Design review of a nanobody against antibiotic biosynthesis monooxygenase

The target was antibiotic biosynthesis monooxygenase, or possibly one domain of it: MYAFTQDVPIDAAFYQRIIDGLGDDVPDGLISHLAFELPDGGLRYVDVWESEAHWDRFSEERLHPVVHPLLAELLGAAPPEPPRTELSAVDHWGATGRTRPVRAAGS

The starting nanobody, numbered sequentially along the chain, was: EVQLLESGGGEVQPGGSLRLSCAASGFTLSIPGMSWYRQAPGKQREWVSVIVGEKYIYYAESVKGRFTISRDNAKNTLYLQMSSLRAEDTAVYYCTSLEHRFFVSPDSFKYWGQGTLVTVKP

In silico complex, binder last:
């Protein structure tokens, strides 16, 4: 299980352009993706993936090809992705039940 | 009305340093995202650096490690500290501003200064 938060300096409308570019297919290995508006602007993502490798593949193959052109249109270049803060998952509950129990020791 | 005025340009030898300033006025509610662009003779304008909010600072790869963007919010002044200057840094440098604190859609840098010339002699 690979979990993180990421604060991004965009609004919900810019986020929708990214979502439109990604299409409807749920990424392989995605467990949960939440995007929240922050009180002072920008968004906070909260992501849970089956593994970091699933996230890395999605990010490289699908996300960056959509996001980099949008940022290049705005800035003339694609700046580095904002940093992710990795989280150690303790528990996860969804509407269909509880998922992702205890993280393996020493992993 | 928003006004941006650059200063600090000049002539410098390779390896030298300059600090550009951009005095801003006319913002009403919050300090917007601000950026530096540059345009060399005969070339398209290119992005140099941007500061958005308190923690989002980005640089073009060509200037990373040599230039530092910063902002004094009490003075409404944007800075660009340039060091290890090279001939390819010769350009007119423009201070620019978004309308909002963060990137929004549709978005563009709406307000532009007149520019300040930086010349790095070969």
């Amino acid at each position: 299980m690979y979990a993180f938060t990421q604060d991004v300096p965009i609004d919900a409308a810019f986020y929708q352009r990214i979502i439109d570019g990604l299409g409807d297919d749920v990424p392989d290995g995605l467990i949960s993706h939440l995007a929240f508006e922050l009180p002072d602007g920008g968004l906070r993502y909260v992501d849970v993936w089956e593994s970091e490798a699933h996230w890395d593949r999605f990010s490289e193959e699908r996300l960056h090809p959509v996001v980099h052109p949008l940022l290049a249109e705005l800035l003339g270049a694609a700046p580095p992705e904002p940093p992710r803060t990795e989280l150690s998952a303790v528990d996860h509950w969804g509407a269909t039940g509880r998922t992702r129990p205890v993280r393996a020791a020493g992993s | 009305e928003v006004q941006l005025l650059e200063s600090g340009g000049g002539e410098v030898q390779p390896g030298g340093s300059l600090r550009l300033s951009c005095a801003a006025s006319g913002f009403t509610l919050s300090i917007p995202g601000m950026s530096w662009y540059r345009q060399a003779p005969g070339k398209q304008r290119e992005w140099v650096s941007v500061i958005v909010g308190e923690k989002y600072i980005y640089y073009a790869e060509s200037v990373k490690g040599r230039f530092t963007i910063s902002r004094d919010n009490a003075k409404n002044t944007l800075y660009l500290q340039m060091s290890s200057l090279r001939a390819e840094d010769t350009a007119v440098y423009y201070c620019t501003s978004l309308e909002h604190r963060f990137f929004v859609s549709p978005d563009s840098f709406k307000y532009w200064g007149q520019g300040t010339l930086v010349t790095v002699k070969p």

All structures and binding verdicts here were computed, and none was checked by experiment.

Against the starting design, V52I+F109E was predicted to leave the nanobody a poorer binder. V52 in CDR2 had rested on target P9, and F109 in CDR3 on target L75. The variant gave no reliable pose, so its contacts were unknown. A charge placed against leucine was a plausible cost, but neither mutation was tested alone. The starting sequence remained the working design.

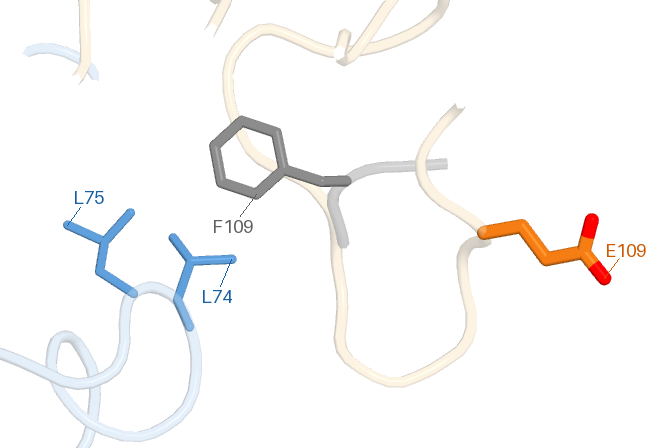
F109E near target L74 and L75, with the variant laid onto the earlier pose, the old side chain in gray, the new one in orange and target residues in blue. Each close-up shows one of several predicted models, with close polar atoms joined by dashes; some don't hold up in repeat predictions, and the text doesn't count them.

F109Y was evaluated next, and the result was a looser predicted binder than the working design. Tyrosine kept the ring that had lain against target L75, yet the variant could not be placed with confidence. Its hydroxyl may have been unwelcome beside the leucine, and F109 stayed.

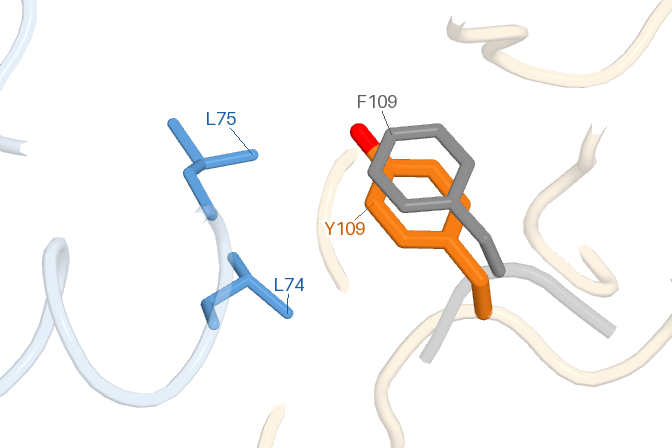
F109Y beside target L74 and L75.

The short version for F102P was likely worse binding. F102 in CDR3 had covered target P9, G41 and G42, and no dependable pose emerged with proline. Proline removes the aromatic ring and restricts the backbone, either of which could have disturbed the loop. It was dropped.

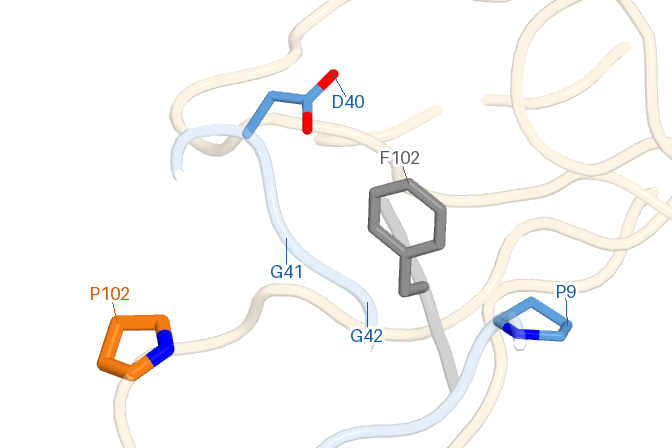
F102P laid onto the earlier pose, with target P9, D40, G41 and G42.

For Y58K, the computed verdict was an impaired binder. Y58 in CDR2 had lain against target P79 and P80, while the lysine variant's placement was uncertain. Prolines pack well on flat aromatic faces, and a flexible, charged side chain was probably a poor substitute. The working design was unchanged.

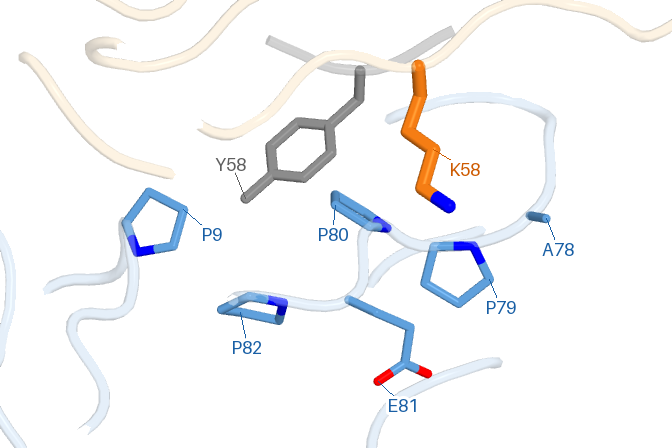
Y58K with target P9 and the stretch from A78 to P82.

Compared with the working design, Y58F was predicted to make a better binder. The ring still met target P79 and P80 and now reached P82, which binder Y56 also began to touch. Losing the hydroxyl may have let it settle more fully against these prolines. Y58F was carried forward.

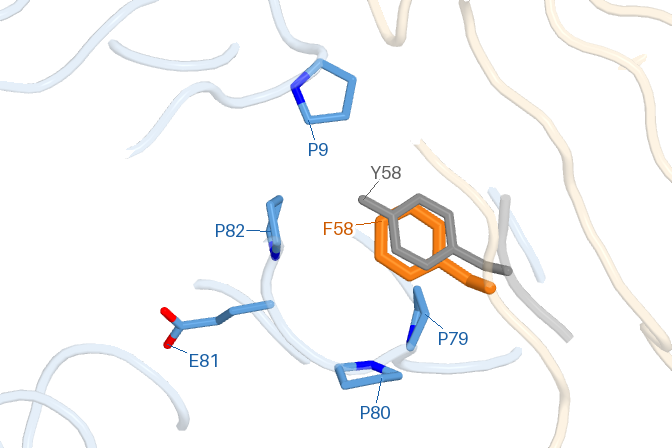
Y58F among target P9, P79, P80, E81 and P82.

Evaluation of Y56F gave a tighter predicted binder than the working design. In CDR2, Y56 had hydrogen bonded to the backbone of target D7 and contacted D7, V8, P9 and P82. Phenylalanine kept the packing from D7 to P9 but lost the hydrogen bond and P82. Binder K55 gained packing against target D7, though it also came near the like charge of target R44. These mixed changes did not clearly explain the gain, but the hydrogen bond appeared dispensable. Y56F was kept.

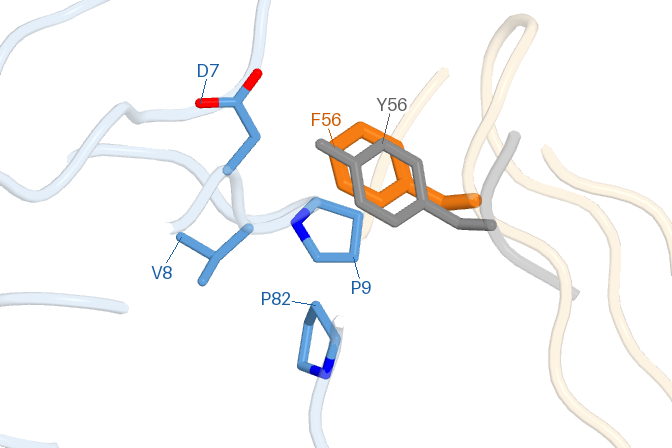
Y56F with target D7, V8, P9 and P82.

For S105G, the outcome in brief was likely worse binding. S105 in CDR3 had sat against target F14 and R17 and hydrogen bonded to R17, whereas glycine only grazed these residues and L74. Binder F103 also lost target F14 and L71. New contacts from binder W47 to target L75 and binder P106 to target R17 apparently did not compensate, and serine stayed.

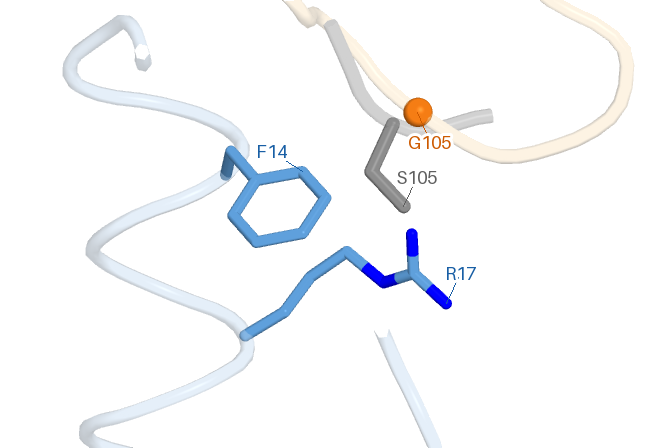
S105G facing target F14 and R17.

The verdict on R101N+F103V was a severely impaired binder in the prediction. In CDR3, R101 had only brushed target D40. F103, however, had made backbone-to-backbone hydrogen bonds with target P9 and D11 while nestling among P9, I10, F14, L71, L74 and L75. The variant had no trustworthy pose and was discarded. Taking the large ring out of that hydrophobic pocket seemed the likelier cause, although the mutations were not separated.

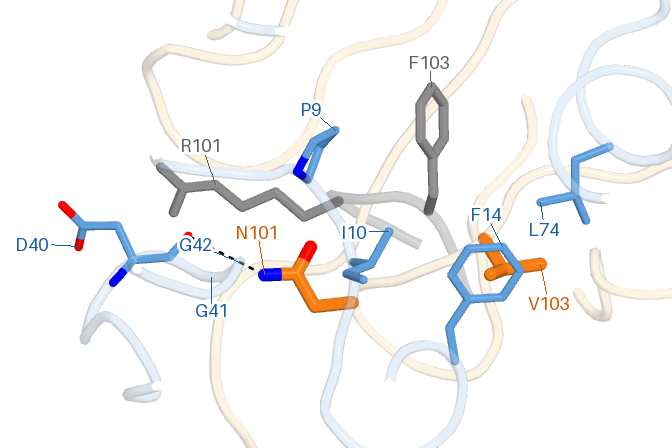
R101N+F103V with target P9, I10, F14, D40, G41, G42 and L74.

Against the working design, S105V+S108I was predicted to leave a far poorer binder. V105 still touched target F14 and R17 but lacked serine's hydrogen bond to R17. I108, like the serine before it, scarcely reached target L74, and binder F103 lost target L71. The missing hydroxyl at 105 may have mattered, as with glycine, but bulk at 108 could also have contributed. Neither mutation was kept.

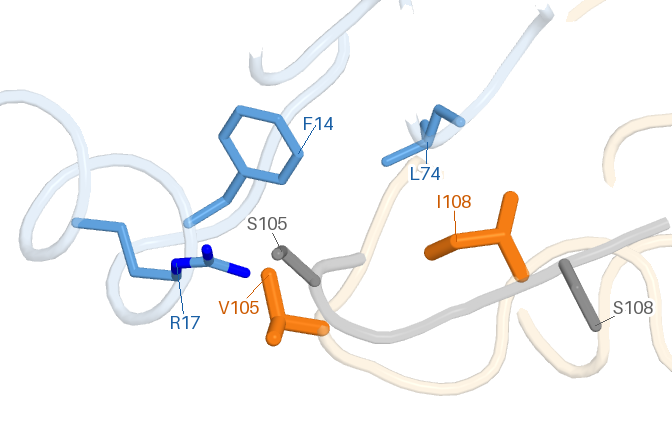
S105V+S108I near target F14, R17 and L74.

When D107L was evaluated, the modelled binder was much looser than the working design. The CDR3 aspartate had hardly touched target L74, while leucine packed against both F14 and L74. In the binder's framework, Y37 lost its packing on target L75, and its hydrogen bond moved from the backbone of L75 to that of L74. Binder W47 traded target P79 for L75, and binder F109 gained target L74. The added hydrophobic contact seemed to shift the surrounding interface unfavorably, and D107 was retained.

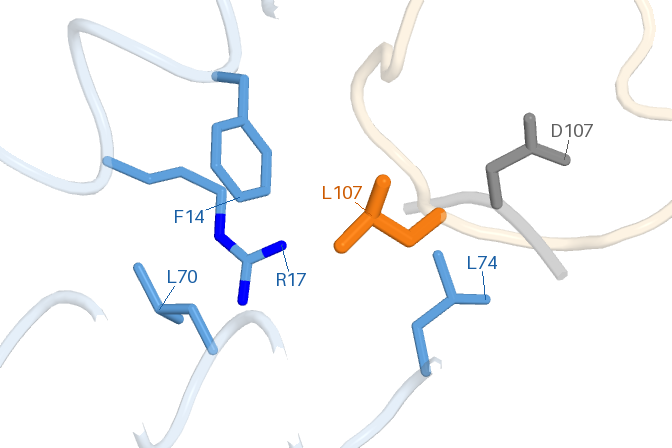
D107L with target F14, R17, L70 and L74.

The short version for V104S was likely much better binding. Valine in CDR3 had pressed a nonpolar side chain against target D11, and serine replaced that contact with a hydrogen bond. Binder F102 also gained target D40. A small hydroxyl donor probably suited the carboxylate far better than methyl groups had. V104S joined the working design.

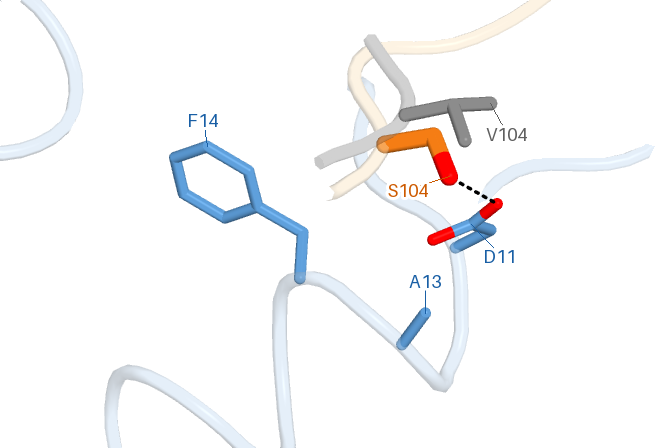
V104S beside target D11, A13 and F14.

For S104R, the predicted verdict was a greatly impaired binder. Arginine lay against target D11 and formed a salt bridge in place of serine's hydrogen bond, and binder S105 gained a backbone hydrogen bond to target R17. These favorable-looking contacts did not explain the loss, though the site may have had little room for a long side chain. S104 stayed.

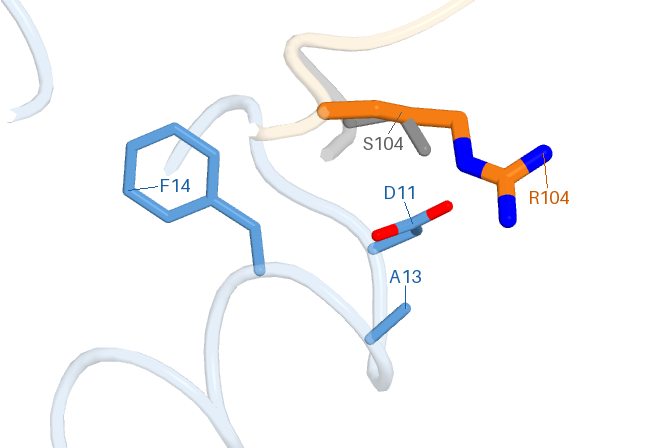
S104R beside target D11, A13 and F14.

Relative to the working design, F102S was expected to make a poorer binder. Phenylalanine had spanned target P9, I10, D40, G41 and G42. Serine touched target I10 and D11 and hydrogen bonded to the backbone of G42, while binder E54 came close to the like charge of target D40. The lost nonpolar cover and possible repulsion may have outweighed the new bond, and the variant was set aside.

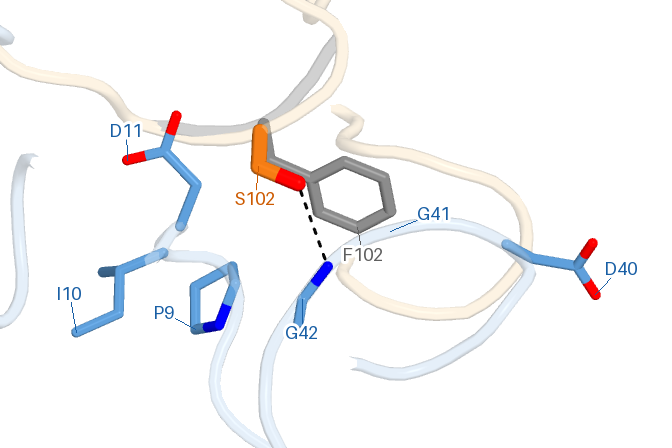
F102S with target P9 to D11 and D40 to G42.

S108F was then evaluated and gave a looser predicted binder than the working design. The ring made no more than the glancing contact with target L74 that serine had. Binder L98 lost target L74, and binder S105 lost target F14 and its hydrogen bond to R17 while picking up A13. Binder W47 gained target L75. The bulk seemed to disturb CDR3 without adding useful packing of its own, and it was not kept.

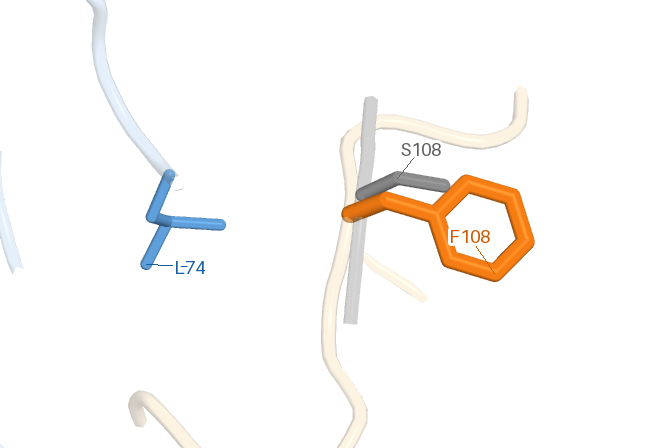
S108F near target L74.

In short, G53A+F102V meant likely better binding. G53 in CDR2 had made no consistent contact, and alanine lightly touched target D40 and G41. V102 kept target P9, I10 and G41, gave up D40 and G42, and added D11. Binder K55 also no longer sat near target R44. Valine may have preserved the nonpolar contact with P9 that serine had lost, but neither mutation could be credited alone. Both were carried forward.

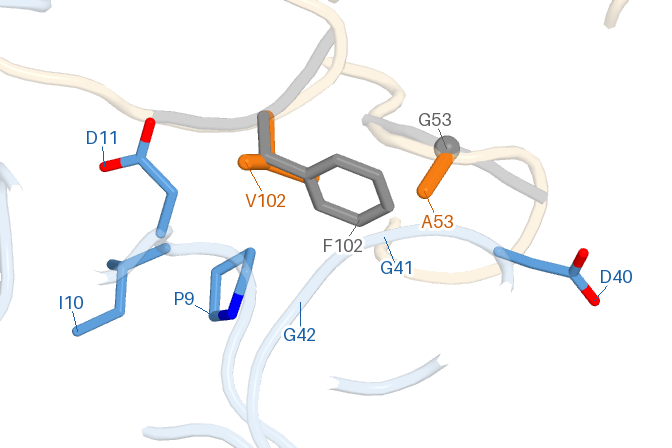
G53A+F102V with target P9 to D11 and D40 to G42.

The computed verdict on F103L+S105G was a badly impaired binder. L103 kept the backbone hydrogen bonds to target P9 and D11 and the packing against P9, I10 and L74, but no longer reached F14, L71 or L75. G105 lost the hydrogen bond to target R17 and only skimmed the nearby surface, and binder L98 lost target L74. S105G alone had cost less in an earlier design, which suggested that an underfilled pocket added to the damage. The pair was rejected.

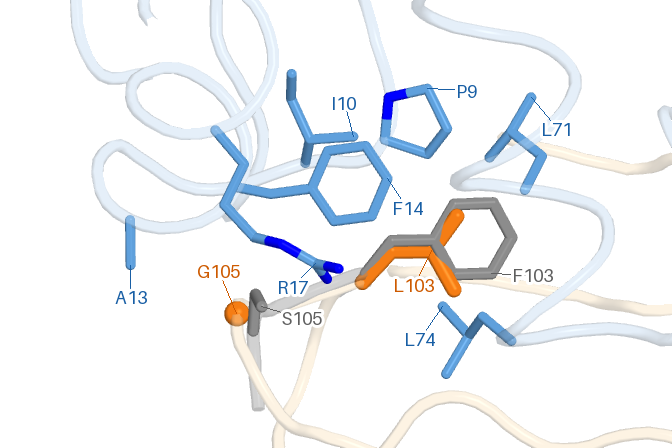
F103L+S105G with target P9, I10, A13, F14, R17, L71 and L74.

The best design overall carried G53A+Y56F+Y58F+F102V+V104S. It had a confidently modelled interface and was predicted to bind far better than the start. Its sequence was: EVQLLESGGGEVQPGGSLRLSCAASGFTLSIPGMSWYRQAPGKQREWVSVIVAEKFIFYAESVKGRFTISRDNAKNTLYLQMSSLRAEDTAVYYCTSLEHRVFSSPDSFKYWGQGTLVTVKP

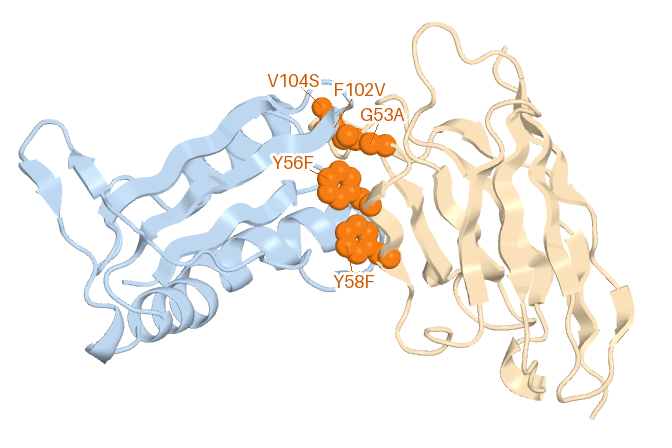
The whole final complex, with the target in pale blue, the binder in pale orange and the side chains of G53A+Y56F+Y58F+F102V+V104S as orange spheres.

Taken together, the predictions favored a CDR3 anchored by F103, its backbone paired with target P9 and D11 and its ring filling the pocket formed by P9, I10, F14, L71, L74 and L75. Both smaller replacements fared much worse, although each came with a second mutation. Around that anchor, the predictions favored a nonpolar residue at 102 over target P9, with valine plus A53 doing best, and serines at 104 and 105 to hydrogen bond with target D11 and R17.

In CDR2, they preferred phenylalanine to tyrosine at 56, against target D7 to P9, and at 58, against target P9, P79, P80 and P82. Phenylalanine was also preferred at 109, against target L75. The final model drew further support from binder K55 in a salt bridge with target D7, binder Y37 bonded to the backbone of target L75, binder W47 on target A77 and P79, and binder L98 on target L74, though none of these was varied.

The predictions argued against lysine at 58, proline or serine at 102, arginine at 104, loss of the hydroxyl at 105, large hydrophobic residues at 107 or 108, and added polarity at 109. An extra salt bridge or hydrophobic contact was no guarantee of better predicted binding, and the favored designs all preserved the fit of F103 and S105.